# Nanobody mutations against a scallop perlucin-like protein

Target, perlucin-like protein from Pectinidae: MADLRLFVPLFLWTILLGRCLSGCPDGSVVHSTSCYLFFNMRTSWSEAEFYCRLLNTNLLSIETVEEQTFIGNHLTREGSATFSADGLFWTGGTTLMTGGRWMWEAASYPLGYTAWSPGEPDTHSDQKRCLAMVFSKGFQWISSVCDHKHHFVCEASAFANIGGQSGGIVIG

Starting nanobody (VHH), numbered sequentially along the chain: DVQLQESGGGLVQAGGSLRLSCAASGSISSFFVVGWWRQAPGKEREFVARIKNGVSTLLADSVKGRFTISIDSAENTLALQMNRLKPEDTAVYYCFAYSLTNYWGQGTQVTVSS

Folding the sequences together gives this model.
Amino acid sequence: MADLRLFVPLFLWTILLGRCLSGCPDGSVVHSTSCYLFFNMRTSWSEAEFYCRLLNTNLLSIETVEEQTFIGNHLTREGSATFSADGLFWTGGTTLMTGGRWMWEAASYPLGYTAWSPGEPDTHSDQKRCLAMVFSKGFQWISSVCDHKHHFVCEASAFANIGGQSGGIVIG
Amino acid sequence: DVQLQESGGGLVQAGGSLRLSCAASGSISSFFVVGWWRQAPGKEREFVARIKNGVSTLLADSVKGRFTISIDSAENTLALQMNRLKPEDTAVYYCFAYSLTNYWGQGTQVTVSS
């Protein structure tokens, strides 16, 4: 009766140690200095932000053309069997904190690099306050209503599991 | 708890330079974002510069070409080099660090006289 429990902890230890050693959450994709989690479930922007934070990550912030290209290529390869053909993917971009200026929610700083689809963001709507990437537009960006249900991407630093983090979920 | 302490502020004439430093009680390079914000009297706090993942820099348009942000790993400090200072750069400058919450320093005064 106790012997089955001993075998289960052994496999769980290997998984947990792997997560600690890699510095990235289990199931994430490591690229450059970041870890990414790609979710096929569809949620509102605020729900997506909440799920990312529960995993000690943030909604994706896109800083460079290299990052944009990697995310798009990865989503294309993992592709249509997992996501809808006209799928949208929430990022951390939003105007909710400022009432009009686009910011990355994590650490609340302005966009630098941008990849807006032509004609975006929609300046004629005061309801489209959240930033999504669009599969059918080569993952270029649009503004979308934050209550709409979309897929989402979470991001963490590959180096961030670390000295100042007291509430981290690291089992050792 | 994370503690941040700024230094290097002061009075400088327009066209001059200052270098701000921010010391952290934990490893500065381990934060998701570290950076600088500033606040002039009667104005909202304004973004100046940040480093994401210890390598990716962004500066506000108003300071591009004049300011440089860097991490000194050996000293465990975040630095802001401010060149060609203008009177409109007068503000209290705050260091910040972010992983899931923001941590702020006490601020250091920079005054640029014309």

All structures and binding outcomes described here were computed, and none was measured.

(1) G54R ranked about the same as the starting design. The glycine, in CDR2, had no consistent contact with the target, whereas arginine reached target F159. That added contact brought no evident benefit, and the starting design remained the running best.

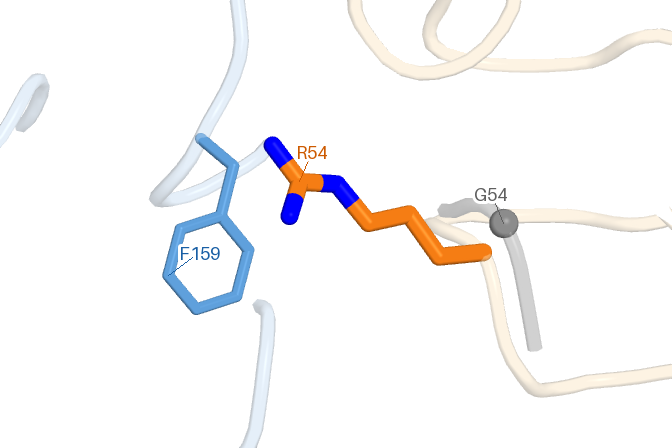
G54R beside target F159, with the old side chain in gray, the new one in orange and the target in blue. Here and below, any dashes link polar atoms that lie close in one sampled model; the text counts only contacts that most of the models share.

(2) N102H gave a predicted gain. The CDR3 asparagine had only grazed target A107, but histidine rested against it and hydrogen-bonded to its backbone. The backbone of binder S99 also gained a hydrogen bond to target N58. The ring, which offers both a flat surface and a hydrogen-bonding nitrogen, probably anchored CDR3 more firmly. This candidate became the running best.

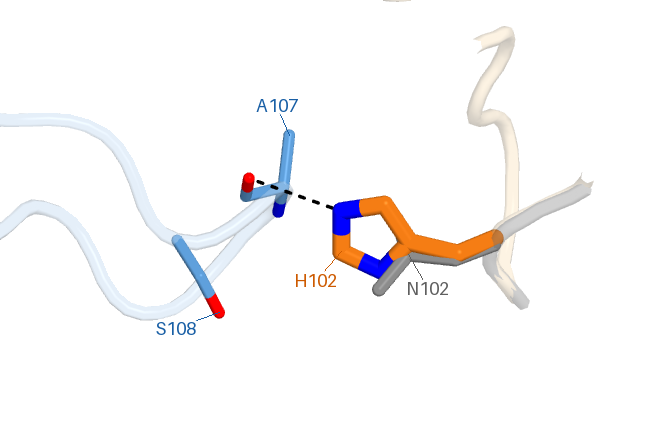
N102H with target A107 and S108.

(3) S30G+S99R left the ranking essentially unchanged. CDR1 position 30 brushed target A160 as either serine or glycine. In CDR3, the backbone hydrogen bond from position 99 to target N58 gave way to a marginal contact, suggesting that this bond was dispensable. Neither mutation was kept.

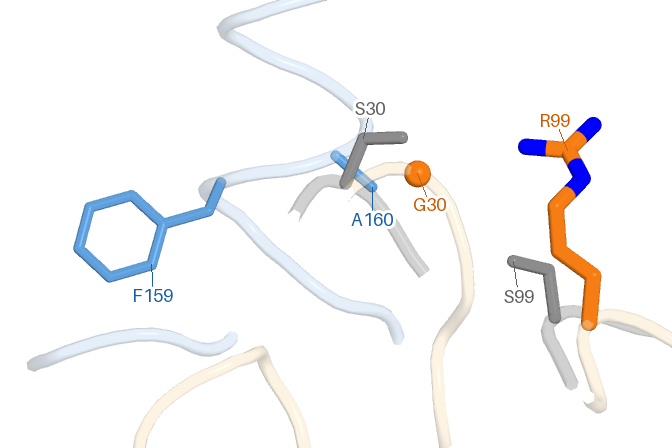
S30G+S99R with target F159 and A160.

(4) K52R produced a large predicted loss and was rejected. The CDR2 lysine had formed salt bridges with target E63 and E155 and hydrogen bonds with both the backbone and side chain of target S61. Arginine kept the salt bridges and added one to target E67, but lost the bond to the S61 side chain, while binder F32 lost contact with target A156. Positive charge alone was apparently insufficient: the compact amine of lysine may fit this site better than a broad guanidinium group.

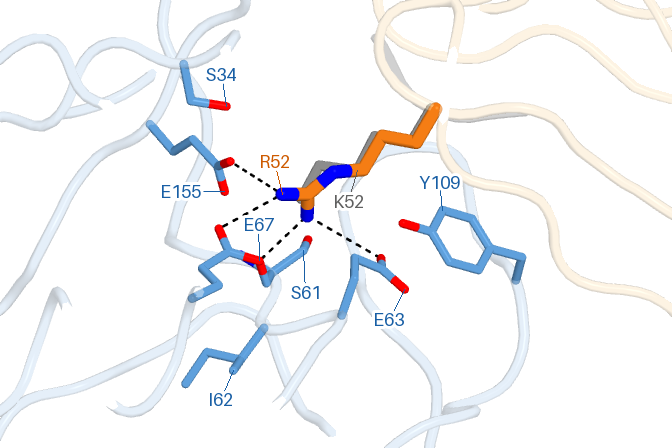
K52R with target S61, E63, E67, E155 and nearby residues.

(5) R50H+F96R ranked far worse than the running best. In CDR2, histidine still lay against target Y109 but replaced the salt bridge to target E63 with a hydrogen bond. Binder K52 also traded its E63 salt bridge for one with target E67, and binder V33 lost contact with Y109. At the base of CDR3, R96 bonded to the backbone of target A107, which phenylalanine had only skimmed. Weaker charge pairing at E63 was a plausible cause, although the mutations were not tested separately. Both were dropped.

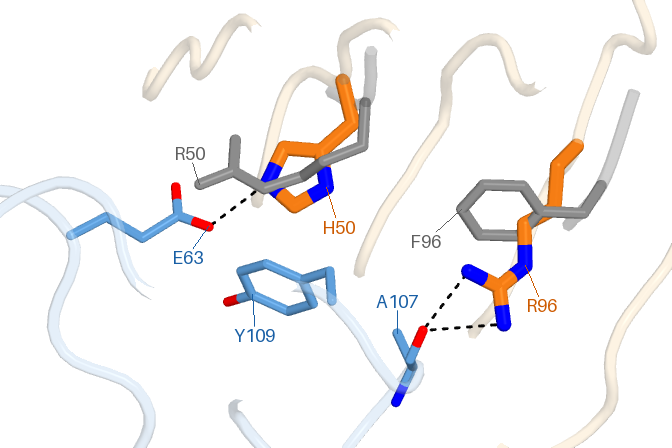
R50H+F96R with target E63, A107 and Y109.

(6) G54R, now tested alongside N102H, yielded no appreciable predicted change. Arginine again met target F159, where glycine had offered nothing, while neighboring binder N53 lost a hydrogen bond to target T33. The running best was retained.

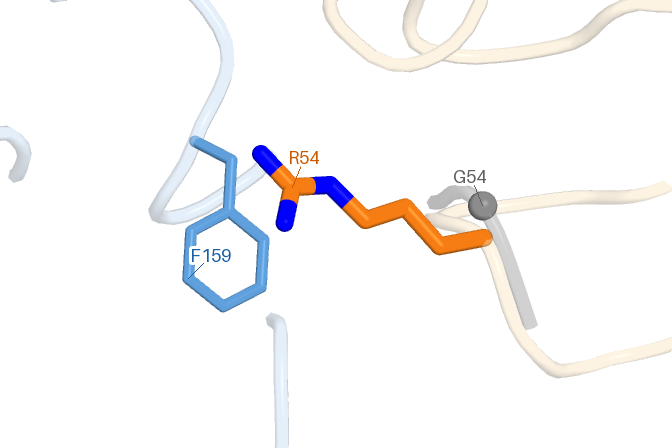
G54R with target F159.

(7) G54A ranked level with the running best and was not adopted. Neither glycine nor alanine engaged the target consistently. Tolerance of the added methyl group suggested that this part of CDR2 did not depend on the flexibility of glycine.

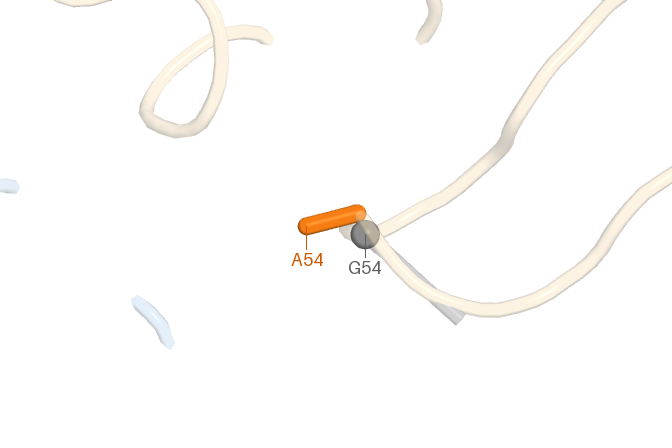
G54A, with no target residue close enough to be drawn.

(8) Y98S caused a large predicted loss. The CDR3 tyrosine had hydrogen-bonded to target R53 and N58 and lain against target N58, A106 and A107. With serine, the nanobody could not be placed reliably on the target. Serine retains a hydroxyl but probably lacked the reach and surface to replace the ring, and the mutation was discarded.

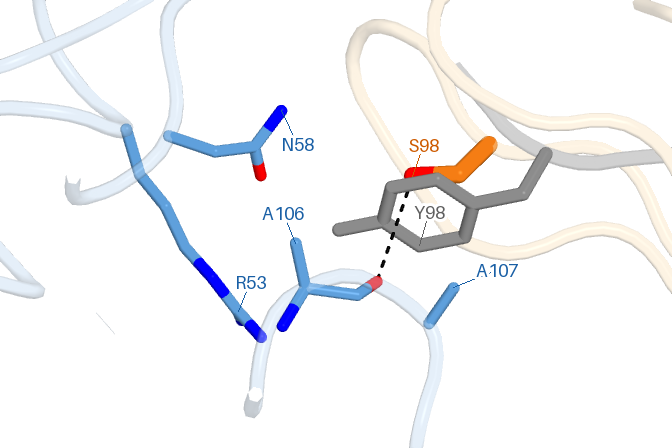
Y98S with target R53, N58, A106 and A107.

(9) R50Y+V55L ranked far worse, and neither CDR2 mutation was carried forward. Binder R50 had paired with target E63 and leaned on target Y109, whereas binder V55 had only a glancing contact with target T33. The candidate had no dependable binding pose. As in candidate 5, removal of the charge at position 50 was the likelier cause, but the second mutation prevented a firm attribution.

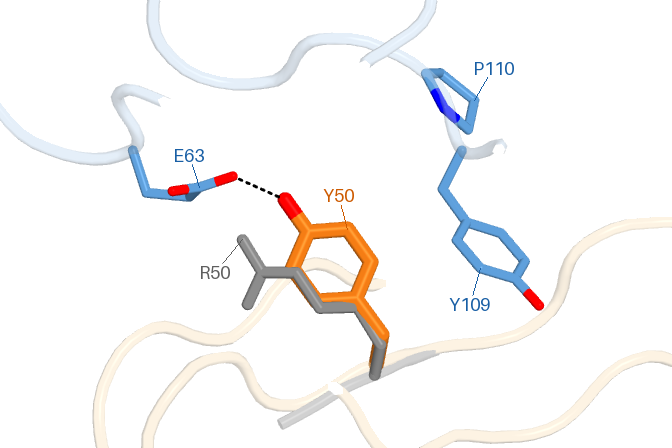
R50Y with target E63, Y109 and P110.

(10) Y98P led to a large predicted loss and was set aside. Of the tyrosine's contacts, proline kept only the one with target A107. The backbone hydrogen bonds from binder S99 to target N58 and from binder L100 to target R53 also disappeared, as did the contact between binder L58 and target G112. Besides removing the aromatic ring and hydroxyl, proline may have distorted the CDR3 backbone.

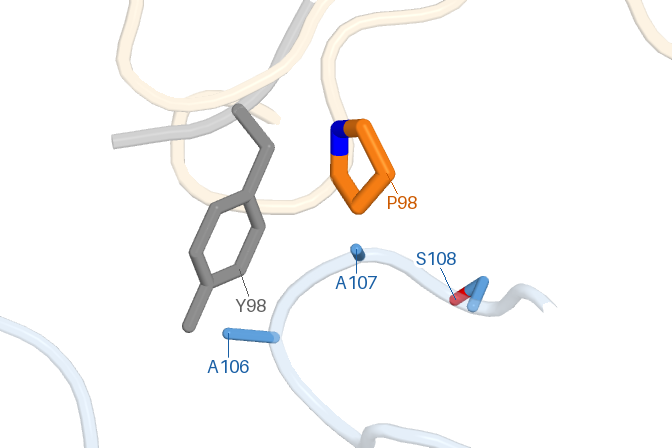
Y98P with target A106, A107 and S108, with the old binder laid onto the new pose.

(11) L58H ranked worse and was not kept. Both leucine and histidine at this CDR2 position contacted target G112. Several contacts appeared elsewhere, including one between binder L100 and target R53, but binder N53 lost its hydrogen bonds to target T33. The more polar, rigid side chain may have sat less well against the glycine and shifted CDR2.

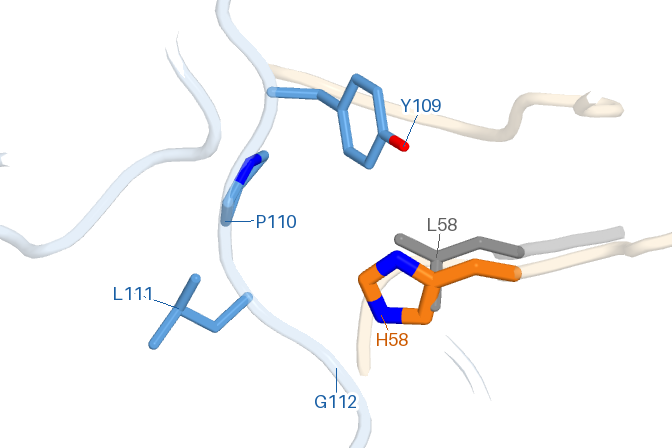
L58H with target Y109, P110, L111 and G112.

(12) With Y98M, the predicted loss was large, and the running best stood. No trustworthy pose emerged to replace the tyrosine's contacts with target R53, N58, A106 and A107. Together with the serine and proline results, this suggested that neither a hydroxyl nor a nonpolar side chain sufficed, and that the site favored a rigid ring with a polar tip.

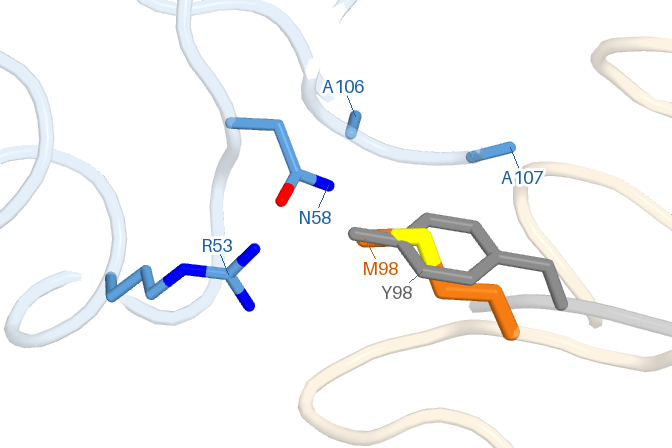
Y98M with target R53, N58, A106 and A107.

(13) S99N ranked better and joined N102H in the running best. Serine had made a backbone hydrogen bond to target N58, whereas asparagine made no persistent contact with the target. The contacts therefore did not explain the predicted gain.

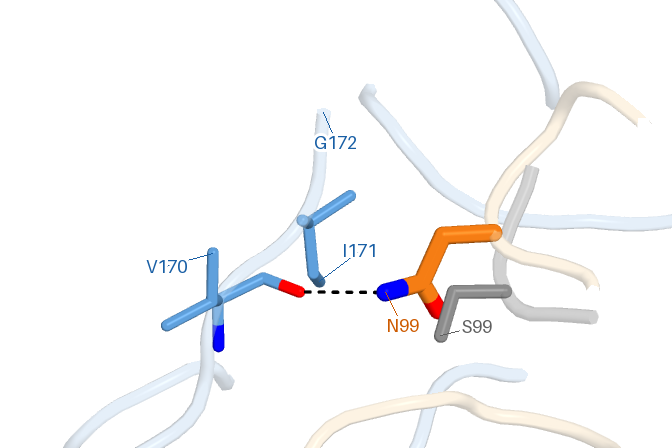
S99N with target V170, I171 and G172.

(14) S29G made no real difference to the ranking. The CDR1 serine had lightly touched target A160 and I162, and glycine gave up these contacts, which apparently contributed little. Serine was retained.

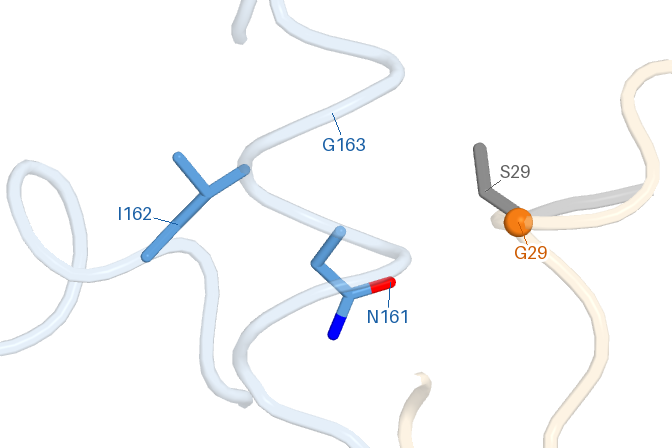
S29G with target N161, I162 and G163.

(15) F32Y+G54R delivered a predicted gain, and both mutations entered the running best. The CDR1 phenylalanine had rested against target E155 and S157, on a strand. Tyrosine hydrogen-bonded to E155 and contacted target N58, A156 and S157, consistent with its hydroxyl suiting a polar, acidic patch. Binder R54 again reached target F159. Because G54R alone had been neutral in candidates 1 and 6, F32Y was the more probable source of the gain, though it was never tested alone.

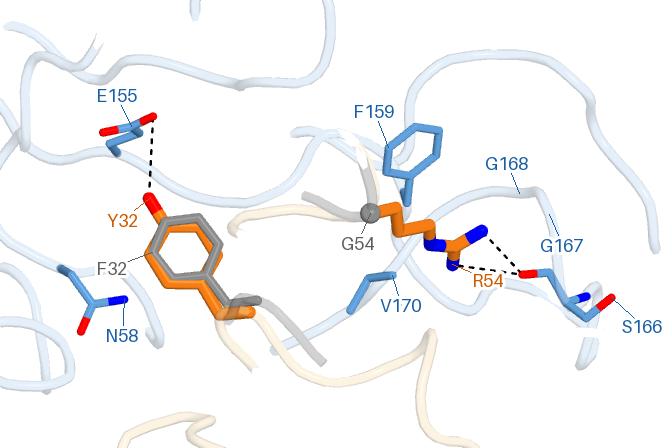
F32Y+G54R with target N58, E155, F159 and nearby residues.

(16) R54W ranked worse, so arginine stayed. Tryptophan contacted target F159 just as arginine had, and binder V55 gained a contact with target T33. These contacts did not account for the predicted loss. Since glycine, alanine and arginine had all been tolerated, the bulky, rigid indole may have been harder to accommodate.

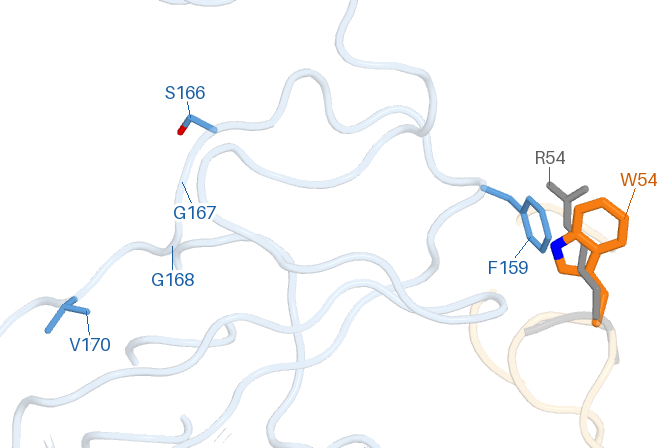
R54W with target F159, S166, G167, G168 and V170.

(17) F96W resulted in a predicted loss and was rejected. Tryptophan pressed against target A107 and Y109, where phenylalanine had scarcely reached A107. However, binder H102 lost its hydrogen bond to the A107 backbone, and binder L100 lost its side-chain contact with target R53. The larger ring probably displaced CDR3 contacts more useful than those it added.

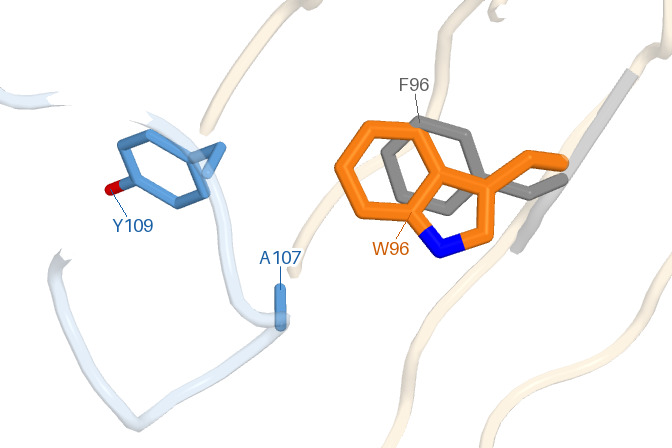
F96W with target A107 and Y109.

(18) N99S+L100T ranked worse, and neither CDR3 mutation was retained. Serine recovered the backbone hydrogen bond to target N58 and bonded to the backbone of target G172. Leucine had lain against target R53 and N56, with a backbone hydrogen bond to R53, but the shorter threonine made no lasting contact. Binder N53 also lost its bonds to target T33. Since the candidate undid the favorable S99N, the predicted loss could not be assigned to L100T alone.

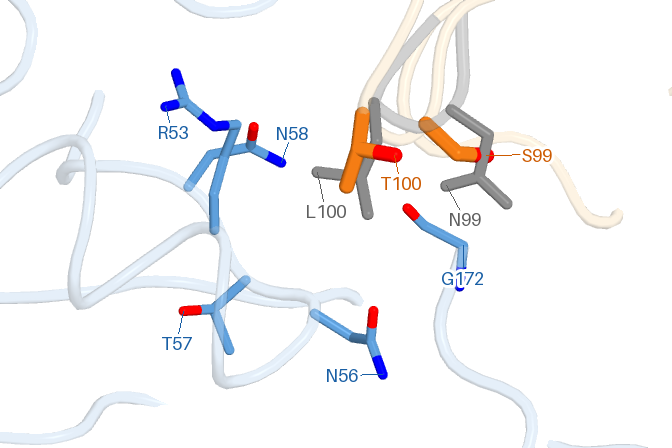
N99S+L100T with target R53, N56, T57, N58 and G172.

The best design overall was candidate 15, which carried F32Y+G54R+S99N+N102H. It ranked far better than the starting design, and its interface was predicted with confidence.

Final sequence: DVQLQESGGGLVQAGGSLRLSCAASGSISSFYVVGWWRQAPGKEREFVARIKNRVSTLLADSVKGRFTISIDSAENTLALQMNRLKPEDTAVYYCFAYNLTHYWGQGTQVTVSS

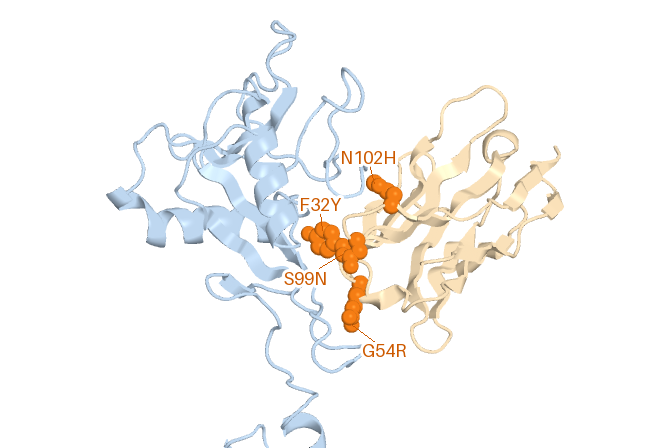
The final complex, with the target in pale blue, the binder in pale orange and the side chains that differ from the start as orange spheres.

Against this target, the predictions favored a positively charged CDR2 facing target E63 and E155, with lysine specifically at binder position 52 and, less certainly, arginine at 50. In CDR3, they favored tyrosine at 98, spanning target N58, A106 and A107, and histidine at 102, bonded to the A107 backbone. Asparagine was preferred to serine at 99 for reasons the contacts did not reveal. Tyrosine at binder position 32 appeared to suit target E155, and leucine was preferred to histidine at binder position 58, against target G112. Binder V33, W37, F47, N53 and L100 also lined the modelled interface but were not varied individually, while positions 29 and 30 seemed to matter little.

The predictions disfavored replacing binder Y98 with a nonaromatic residue, swapping K52 for arginine, and placing tryptophan at 54 or 96. Candidates that removed the charge at 50 also fared poorly. Added contacts did not compensate when a mutation disturbed the established ones.